Q: What surface does this antibody Fv cover on its target, a bacterial 4-oxalocrotonate tautomerase? These are the starting sequences.

Target: MPLLNIDMLRGKTPTENKKVLDAIHTAVVEAFEVPERDRYQILNLHDPSEMILLDTGLGFDRSDNQLVIRVTSKKRSEKQKQLFYKRVTERLLDECQIEPRDVMISIVENGDADWSFGYGEAQFLTGKL

Starting Fv: VH: QVQLQESGPGLVKPSETLSLTCTVSGFSVSDSDWHWVRQAPGKGLEWLGVIYSDGKTYYNTPFTSRLTISVDTSKNQFSLKLSSVTAADTAVYYCARQEGFAELHWGQGTLVTVSS VL: EIVLTQSPDFQSVTPKEKVTITCRASQSIRNYLHWYQQKPDQSPKLLIKHATTLLSGIPSRFSGSGSGTDFTLTINSLEAEDAATYYCQQAFSKPLTFGQGTKLEIK

Folding the sequences together gives this model.
Amino acid sequence: MPLLNIDMLRGKTPTENKKVLDAIHTAVVEAFEVPERDRYQILNLHDPSEMILLDTGLGFDRSDNQLVIRVTSKKRSEKQKQLFYKRVTERLLDECQIEPRDVMISIVENGDADWSFGYGEAQFLTGKL
Amino acid sequence: QVQLQESGPGLVKPSETLSLTCTVSGFSVSDSDWHWVRQAPGKGLEWLGVIYSDGKTYYNTPFTSRLTISVDTSKNQFSLKLSSVTAADTAVYYCARQEGFAELHWGQGTLVTVSS
Amino acid sequence: EIVLTQSPDFQSVTPKEKVTITCRASQSIRNYLHWYQQKPDQSPKLLIKHATTLLSGIPSRFSGSGSGTDFTLTINSLEAEDAATYYCQQAFSKPLTFGQGTKLEIK
């Protein structure tokens, strides 16, 4: 059940933003093998003054298509994470014309007790999930 | 072809509310961000504010207490209301469509005169 | 807020000469600068976006340069129809702001 925050610059239409969110979700489904309906995305749009992404000395510059994908998820294998980085950048390039140099990803892992999907219940602890 | 047409009263009395509508043709008002800009006679351009496609707004600091920008999707329009006007609010008012990073495409403008 | 200062405020220019207009930002705005042309009794028209990108349909005699704080609009070989007021606009942060304008007239 990954929860995603997607941060990017303002400037795309709602239709273009939807394509970005769809591409990211498809990559989540492929890499983490979750059901299609396990979709939890929050889109955050910024002015250029509010979102600064440098290259950490890696030698690539970001464009106006820069975005950050922050994932909160229960434990995933290194192979699943690497597949996600590969698939999401491929799909963003092919479907949204967002180049891999613009995509930054960070994953934070948590446990069963760290989720409540509603009603004040921890559904992974109750056994409903 | 996207067209923007401002409409509303050309004369508004002091202390009343200035109300303008921008009619959008050839494009859905839900699919862009929309701006209002004004120009006092013989003066430069002054940005008033924006309404984003998600319905959020941002108003320029001098106008935060007096300005309302809203959208009517059923009429494919967005509007401006500026309360408590004075002669200093006399200007040509432009609506504008945002492309990309606040690249503005302007309507024809409408003169609003604030006078008794 | 970010102040844009244009120079000159006014210029009377001979046809076919090169014209330069500058825009200086009070802080870095990277390349988030746009140029508009406003002819008398008309609405502003976008000429150049992102400091250097010429819009489709704009004559190639117009060009833009600069980044950071210092920007230039150039008209190579001025034509009579270019008599207008030119504005720079920043899109780096809100509120959006415009330069005070540069009026070009033909001698």
């Amino acid at each position: 059940m990954p929860l995603l925050n997607i941060d990017m610059l303002r400037g795309k239409t709602p239709t273009e933003n939807k394509k970005v969110l769809d591409a990211i979700h498809t990559a989540v489904v492929e890499a983490f093998e979750v059901p299609e309906r396990d979709r939890y995305q929050i889109l955050n749009l910024h002015d250029p003054s509010e979102m600064i992404l440098l290259d950490t000395g890696l030698g690539f510059d970001r464009s106006d298509n820069q975005l950050v994908i922050r994932v909160t998820s229960k434990k995933r294998s290194e192979k699943q994470k690497q597949l996600f980085y590969k698939r999401v950048t491929e799909r963003l390039l092919d479907e949204c014309q967002i180049e891999p140099r613009d995509v930054m990803i960070s994953i934070v892992e948590n446990g069963d007790a760290d989720w409540s999907f509603g009603y004040g219940e921890a559904q992974f602890l109750t056994g409903k999930l | 072809q996207v067209q923007l047409q401002e409409s509303g009263p050309g004369l508004v009395k002091p202390s009343e509310t200035l109300s303008l509508t921008c009619t959008v043709s050839g494009f859905s008002v839900s699919d862009s961000d929309w701006h209002w800009v004004r120009q006092a006679p013989g003066k430069g351009l002054e940005w008033l504010g924006v309404i984003y496609s998600d319905g959020k707004t941002y108003y320029n600091t001098p106008f935060t207490s007096r300005l309302t920008i809203s959208v009517d999707t059923s009429k494919n329009q967005f509007s401006l209301k500026l309360s408590s006007v004075t002669a200093a609010d006399t200007a040509v008012y432009y609506c504008a469509r945002q492309e990309g990073f606040a690249e503005l495409h302007w309507g024809q403008g409408t003169l609003v005169t604030v006078s008794s | 807020e970010i102040v844009l200062t244009q120079s000159p405020d006014f210029q009377s220019v001979t046809p076919k000469e090169k014209v330069t207009i500058t825009c200086r930002a009070s802080q870095s705005i990277r390349n988030y600068l746009h140029w508009y042309q406003q002819k008398p009794d008309q609405s502003p028209k976008l000429l150049i976006k992102h400091a250097t990108t010429l819009l489709s349909g704009i004559p190639s005699r117009f060009s833009g340069s600069g980044s950071g704080t210092d920007f230039t609009l150039t008209i190579n070989s001025l034509e009579a129809e270019d008599a207008a007021t030119y504005y720079c606009q920043q899109a780096f942060s809100k509120p959006l702001t415009f330069g005070q304008g540069t009026k070009l007239e033909i001698k």

A: It covers a largely polar patch made of two helical stretches, nearby loops and a little of a strand. All structures and binding outcomes here are computed, not measured. HC and LC mark the antibody's heavy and light chains, and numbering runs sequentially along each chain.

At the start, HC Tyr52 rests against target Arg10, HC Ser53 against target Pro14, and HC Phe101 against target Leu9, Arg10 and Asp64. LC Tyr32 contacts target Pro48 and Asp64, hydrogen-bonding to the latter. LC Phe92 lies against target Pro48 and Ser49, with a backbone-to-backbone hydrogen bond to the serine. LC Lys94 forms a salt bridge with target Asp47.

Q: What is the verdict on HC Ser30→Thr?

A: Neutral, by prediction. This CDR-H1 serine only grazes target Pro14, and threonine's extra methyl group adds no real contact. The starting design remains the running best.

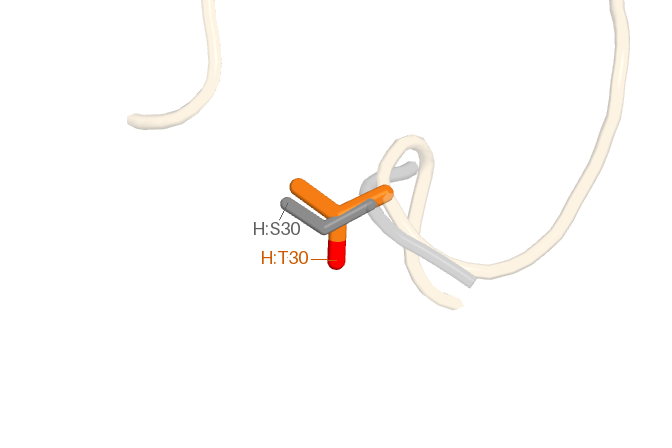
HC Ser30→Thr, with the old side chain gray and the new one orange; target residues, blue in close-ups, are too distant to appear here. Here and below, any dashes link polar atoms that lie close in one sampled model; a bond that most other predictions lack is treated as absent in the text.

Q: Is LC Arg30→Ile better, worse or the same as the running best for binding?

A: Worse, as computed, so arginine stays. From CDR-L1 it brushes target Pro48, whereas isoleucine makes no consistent contact. A hydrophobic residue may suit this edge poorly, but so faint a contact hardly explains the loss.

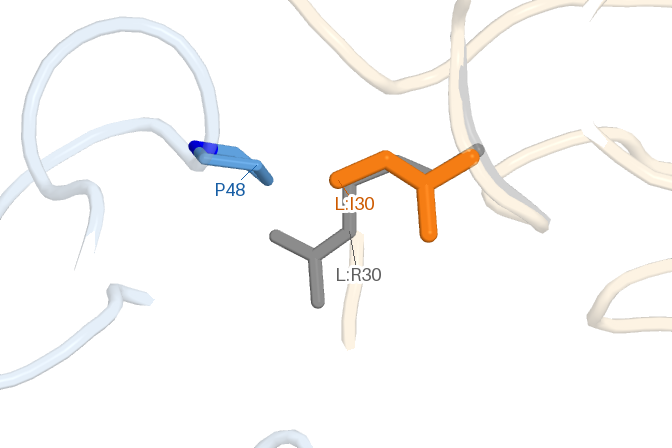
LC Arg30→Ile, shown with target Pro48.

Q: Does HC Ser30→Tyr favour binding or disfavour it?

A: Neither, the prediction suggests, and serine stays. Even a large aromatic ring only skims target Pro14. Together with the threonine result, that suggests this position is too peripheral for size to matter much.

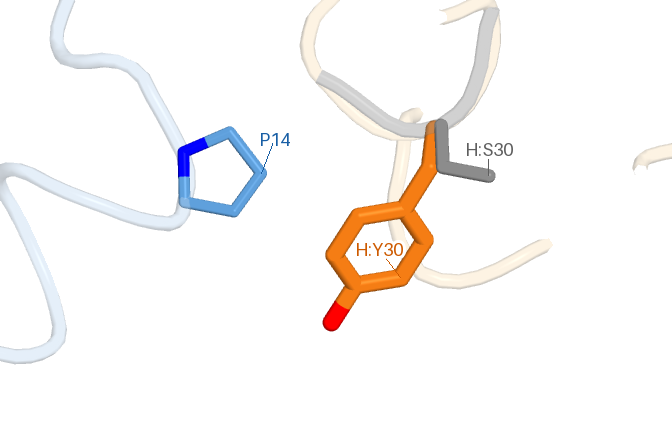
HC Ser30→Tyr, shown with target Pro14.

Q: If we swap in LC Tyr32→Val, does the antibody hold on any differently?

A: Yes, it is predicted to lose much of its hold, so tyrosine stays. This CDR-L1 residue lays its ring against target Pro48 and hydrogen-bonds to target Asp64. Valine has neither the reach nor the hydroxyl, which probably accounts for the loss. The candidate has no reliably modelled binding position, so valine's contacts are unknown.

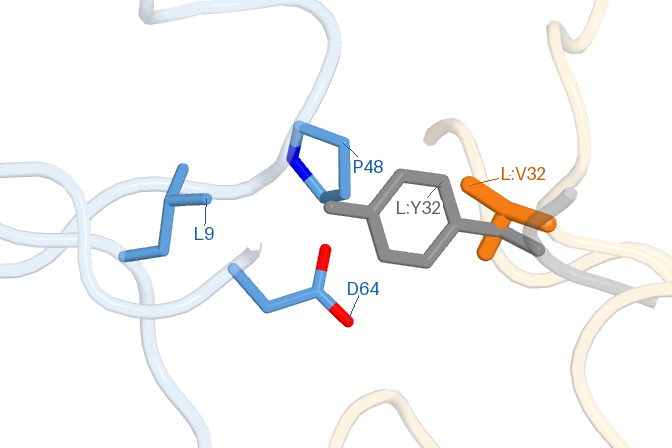
LC Tyr32→Val, shown with target Leu9, Pro48 and Asp64.

Q: Is HC Tyr52→Phe/LC Tyr32→Ile/LC Ser93→Asn an upgrade or a downgrade?

A: A large predicted downgrade, and none of it carries forward. Beforehand, HC Tyr52 in CDR-H2 contacts target Arg10, LC Tyr32 engages target Pro48 and Asp64, and LC Ser93 in CDR-L3 grazes target Asp47 and Ser49. Afterwards, the antibody cannot be placed with confidence. Losing LC Tyr32 is a plausible cause, given the valine result, but the three effects cannot be separated.

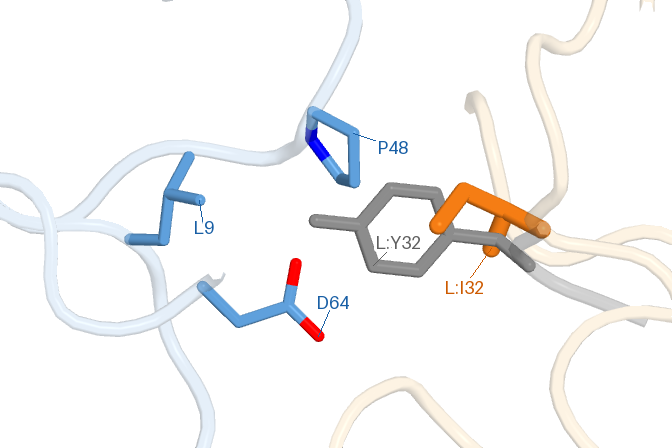
LC Tyr32→Ile, shown with target Leu9, Pro48 and Asp64.

Q: And the verdict on LC Lys94→Arg?

A: Neutral for predicted binding, so lysine stays. Arginine at this CDR-L3 position keeps the salt bridge to target Asp47, adds packing and a backbone hydrogen bond there, and forms another salt bridge with target Glu50. LC Ser93 also gains a hydrogen bond to target Ser49. However, the new side chain brings its positive charge near target Arg10, and repulsion may cancel the gains.

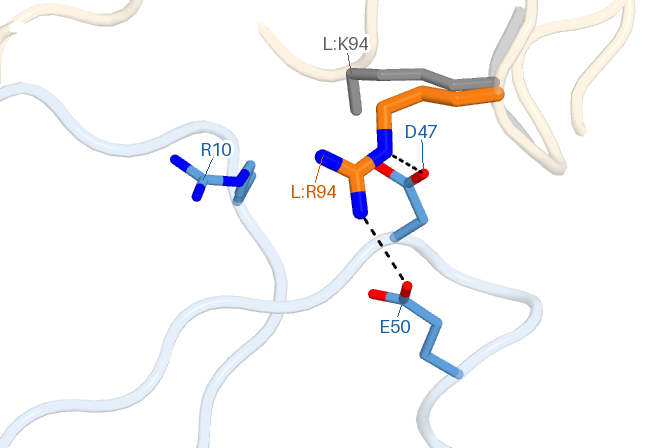
LC Lys94→Arg, shown with target Arg10, Asp47 and Glu50.

Q: How does HC Ser53→Lys compare with the running best?

A: Its computed binding is far worse, and serine stays. The small CDR-H2 side chain sits directly against target Pro14. With lysine, no dependable arrangement of the complex emerges. A long, charged side chain may simply not fit there.

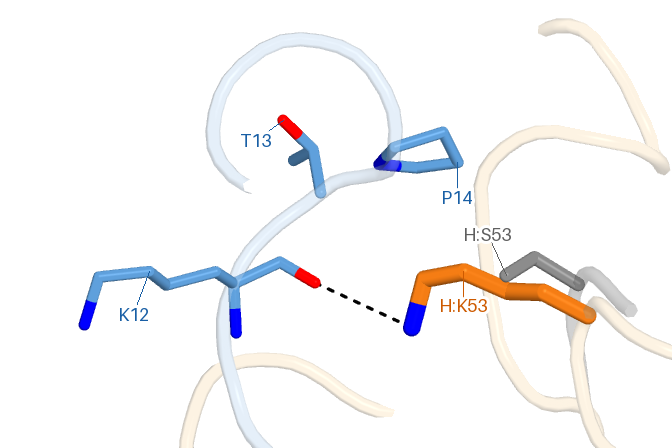
HC Ser53→Lys, shown with target Lys12, Thr13 and Pro14.

Q: Does HC Asp31→Glu favour binding or disfavour it?

A: It favours it in the prediction, and this candidate becomes the running best. Aspartate in CDR-H1 makes only glancing contact with target Thr13 and Pro14, while glutamate hydrogen-bonds to target Thr15. The charge is unchanged, so the likely benefit is reach: one more methylene lets the carboxylate meet a donor.

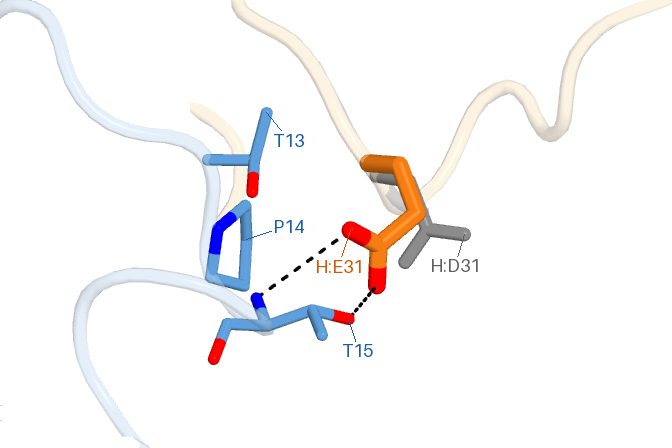
HC Asp31→Glu, shown with target Thr13, Pro14 and Thr15.

Q: If we now swap in HC Phe101→Ile, does the hold change?

A: Yes, it is expected to hold on better, and isoleucine joins HC Glu31 in the running best. This CDR-H3 position keeps its contacts with target Leu9 and Asp64 but trades target Arg10 for Pro48. Nearby, LC His50 takes over from LC Tyr32 in packing against target Asp64. A compact, branched side chain may fit the nonpolar leucine and proline more snugly than a flat ring does.

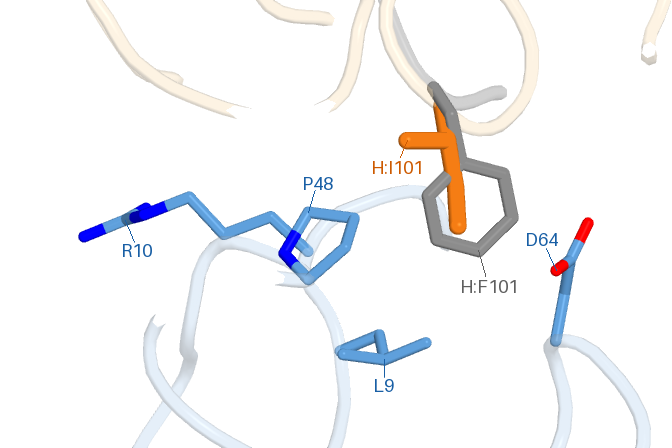
HC Phe101→Ile, shown with target Leu9, Arg10, Pro48 and Asp64.

Q: Is LC Ser93→Thr an upgrade or a downgrade?

A: Neither; it is a sideways move in modelled binding and is not kept. Serine lightly touches target Asp47 and Ser49, while threonine hydrogen-bonds to the latter. Such a bond may do little more than replace one with water.

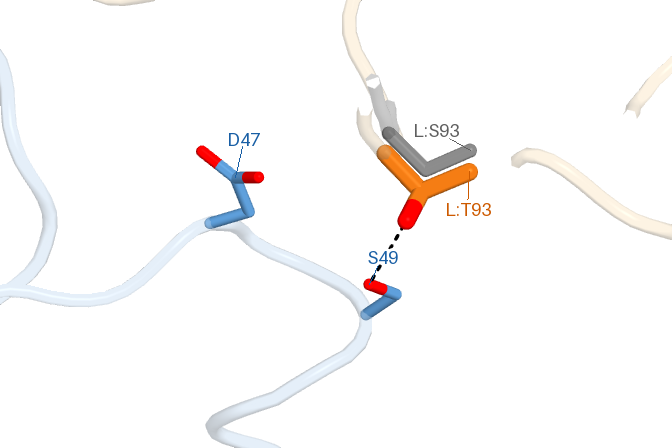
LC Ser93→Thr, shown with target Asp47 and Ser49.

Q: What is the verdict on LC Ser93→Gly?

A: Predicted to be neutral, leaving the running best unchanged. Glycine keeps the same faint contact with target Asp47 and Ser49, which suggests that the serine side chain contributes little.

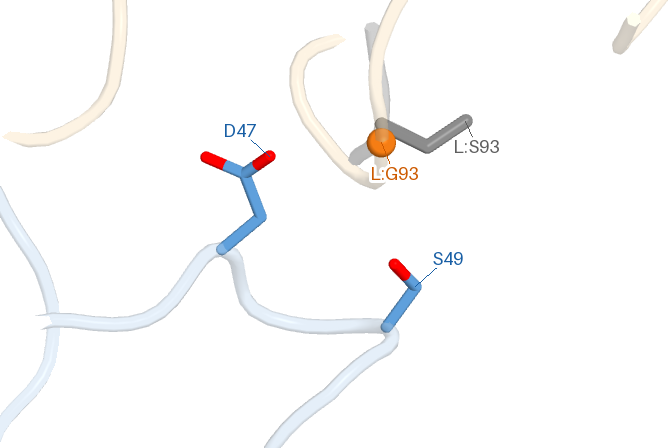
LC Ser93→Gly, shown with target Asp47 and Ser49.

Q: Is HC Ser32→Ala/HC Tyr58→Lys/LC Ser93→Ala better, worse or the same as the running best?

A: Better in predicted binding, and all three substitutions carry forward. HC position 32, in CDR-H1, has no persistent target contact before or after. In CDR-H2, HC Tyr58 has none either, while its lysine replacement just reaches target Glu50. LC Ala93 still grazes target Ser49 but no longer Asp47. Attraction between lysine and glutamate could help, as could subtle changes in loop shape, but these contacts do not explain the gain, and no single substitution can take the credit.

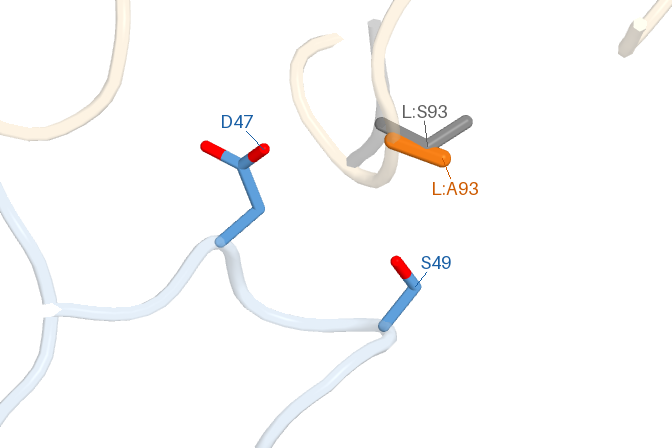
LC Ser93→Ala, shown with target Asp47 and Ser49.

Q: Does LC Phe92→Leu favour binding or disfavour it?

A: It disfavours it, as modelled, so phenylalanine stays. Both residues at this CDR-L3 position lie against target Pro48 and Ser49 and make the same backbone hydrogen bonds to the serine. The contacts therefore leave the loss unexplained, though the broader ring may cover that surface more fully.

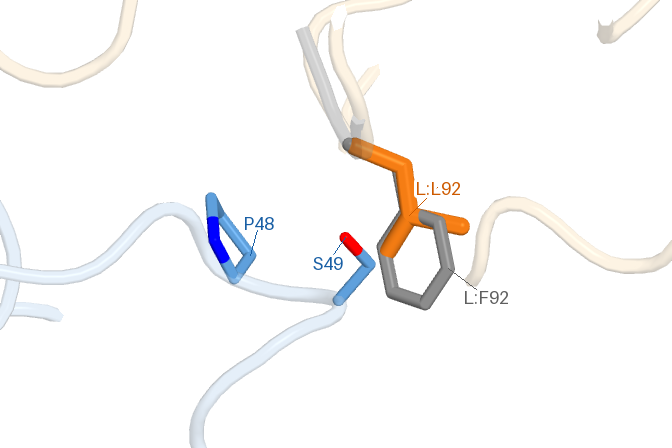
LC Phe92→Leu, shown with target Pro48 and Ser49.

Q: With HC Tyr52→Ser/HC Ile101→Tyr/LC Phe92→Ile swapped in, does the antibody hold on any differently?

A: Yes, its predicted hold is far weaker, and the running best stands. HC Ser52 scarcely reaches target Arg10, where tyrosine lies against it. HC Tyr101 keeps target Pro48 and gains Arg10 but loses Leu9 and Asp64. LC Ile92 retains phenylalanine's contacts. Elsewhere, LC Arg30 gains a hydrogen bond to the backbone of target Pro48, and LC Lys94 comes near the like charge of target Arg10. Lost packing and repulsion could both contribute, but the blame cannot be assigned to one substitution.

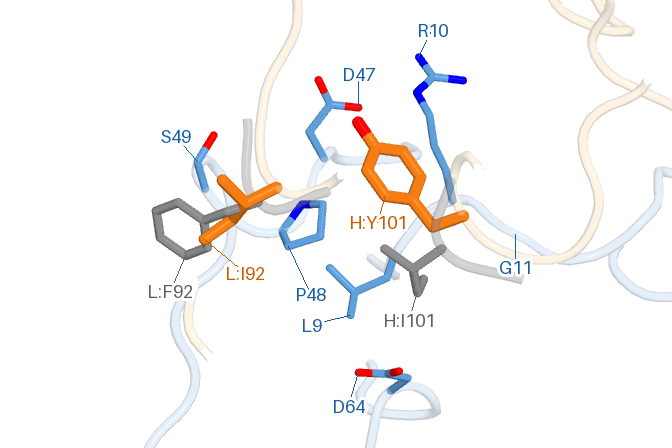
HC Ile101→Tyr/LC Phe92→Ile, shown with target Leu9, Arg10, Gly11, Asp47, Pro48, Ser49 and Asp64.

Q: Which candidate is best overall?

A: The one carrying HC Asp31→Glu/HC Ser32→Ala/HC Tyr58→Lys/HC Phe101→Ile/LC Ser93→Ala. It is predicted to bind far better than the starting design, with a confidently modelled interface. In that complex, HC Glu31 hydrogen-bonds to target Thr13 and Thr15, and both LC Tyr32 and LC His50 hydrogen-bond to target Asp64.

Its sequence: VH: QVQLQESGPGLVKPSETLSLTCTVSGFSVSEADWHWVRQAPGKGLEWLGVIYSDGKTKYNTPFTSRLTISVDTSKNQFSLKLSSVTAADTAVYYCARQEGIAELHWGQGTLVTVSS VL: EIVLTQSPDFQSVTPKEKVTITCRASQSIRNYLHWYQQKPDQSPKLLIKHATTLLSGIPSRFSGSGSGTDFTLTINSLEAEDAATYYCQQAFAKPLTFGQGTKLEIK

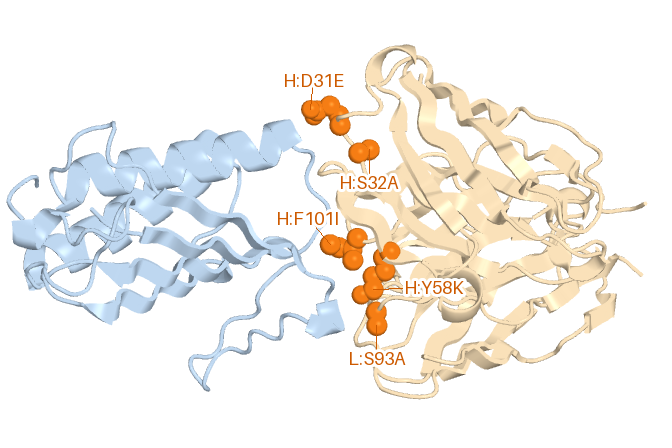
The whole final complex, with the target pale blue, the antibody pale orange and the side chains that differ from the start as orange spheres.

Q: So what does this target want from a binder?

A: The predictions favour nonpolar packing around target Leu9 and Pro48, supplied by a branched isoleucine at HC 101 and the aromatic rings of LC Tyr32 and LC Phe92. Around that centre, they favour polar groups with enough reach, notably glutamate at HC 31 for target Thr13 and Thr15. The best candidate also offers hydrogen-bond partners to target Asp64 and keeps a positive charge at LC 94 for target Asp47, tyrosine at HC 52 against target Arg10, and a small serine at HC 53 against target Pro14. HC Ala32, HC Lys58 and LC Ala93 are supported only as a set.

The predictions argue against aliphatic replacements for the two LC rings, lysine at HC 53 and isoleucine at LC 30, and they suggest caution with positive charge near target Arg10. The single substitutions at HC 30 and LC 93 make little difference, even when one adds a hydrogen bond.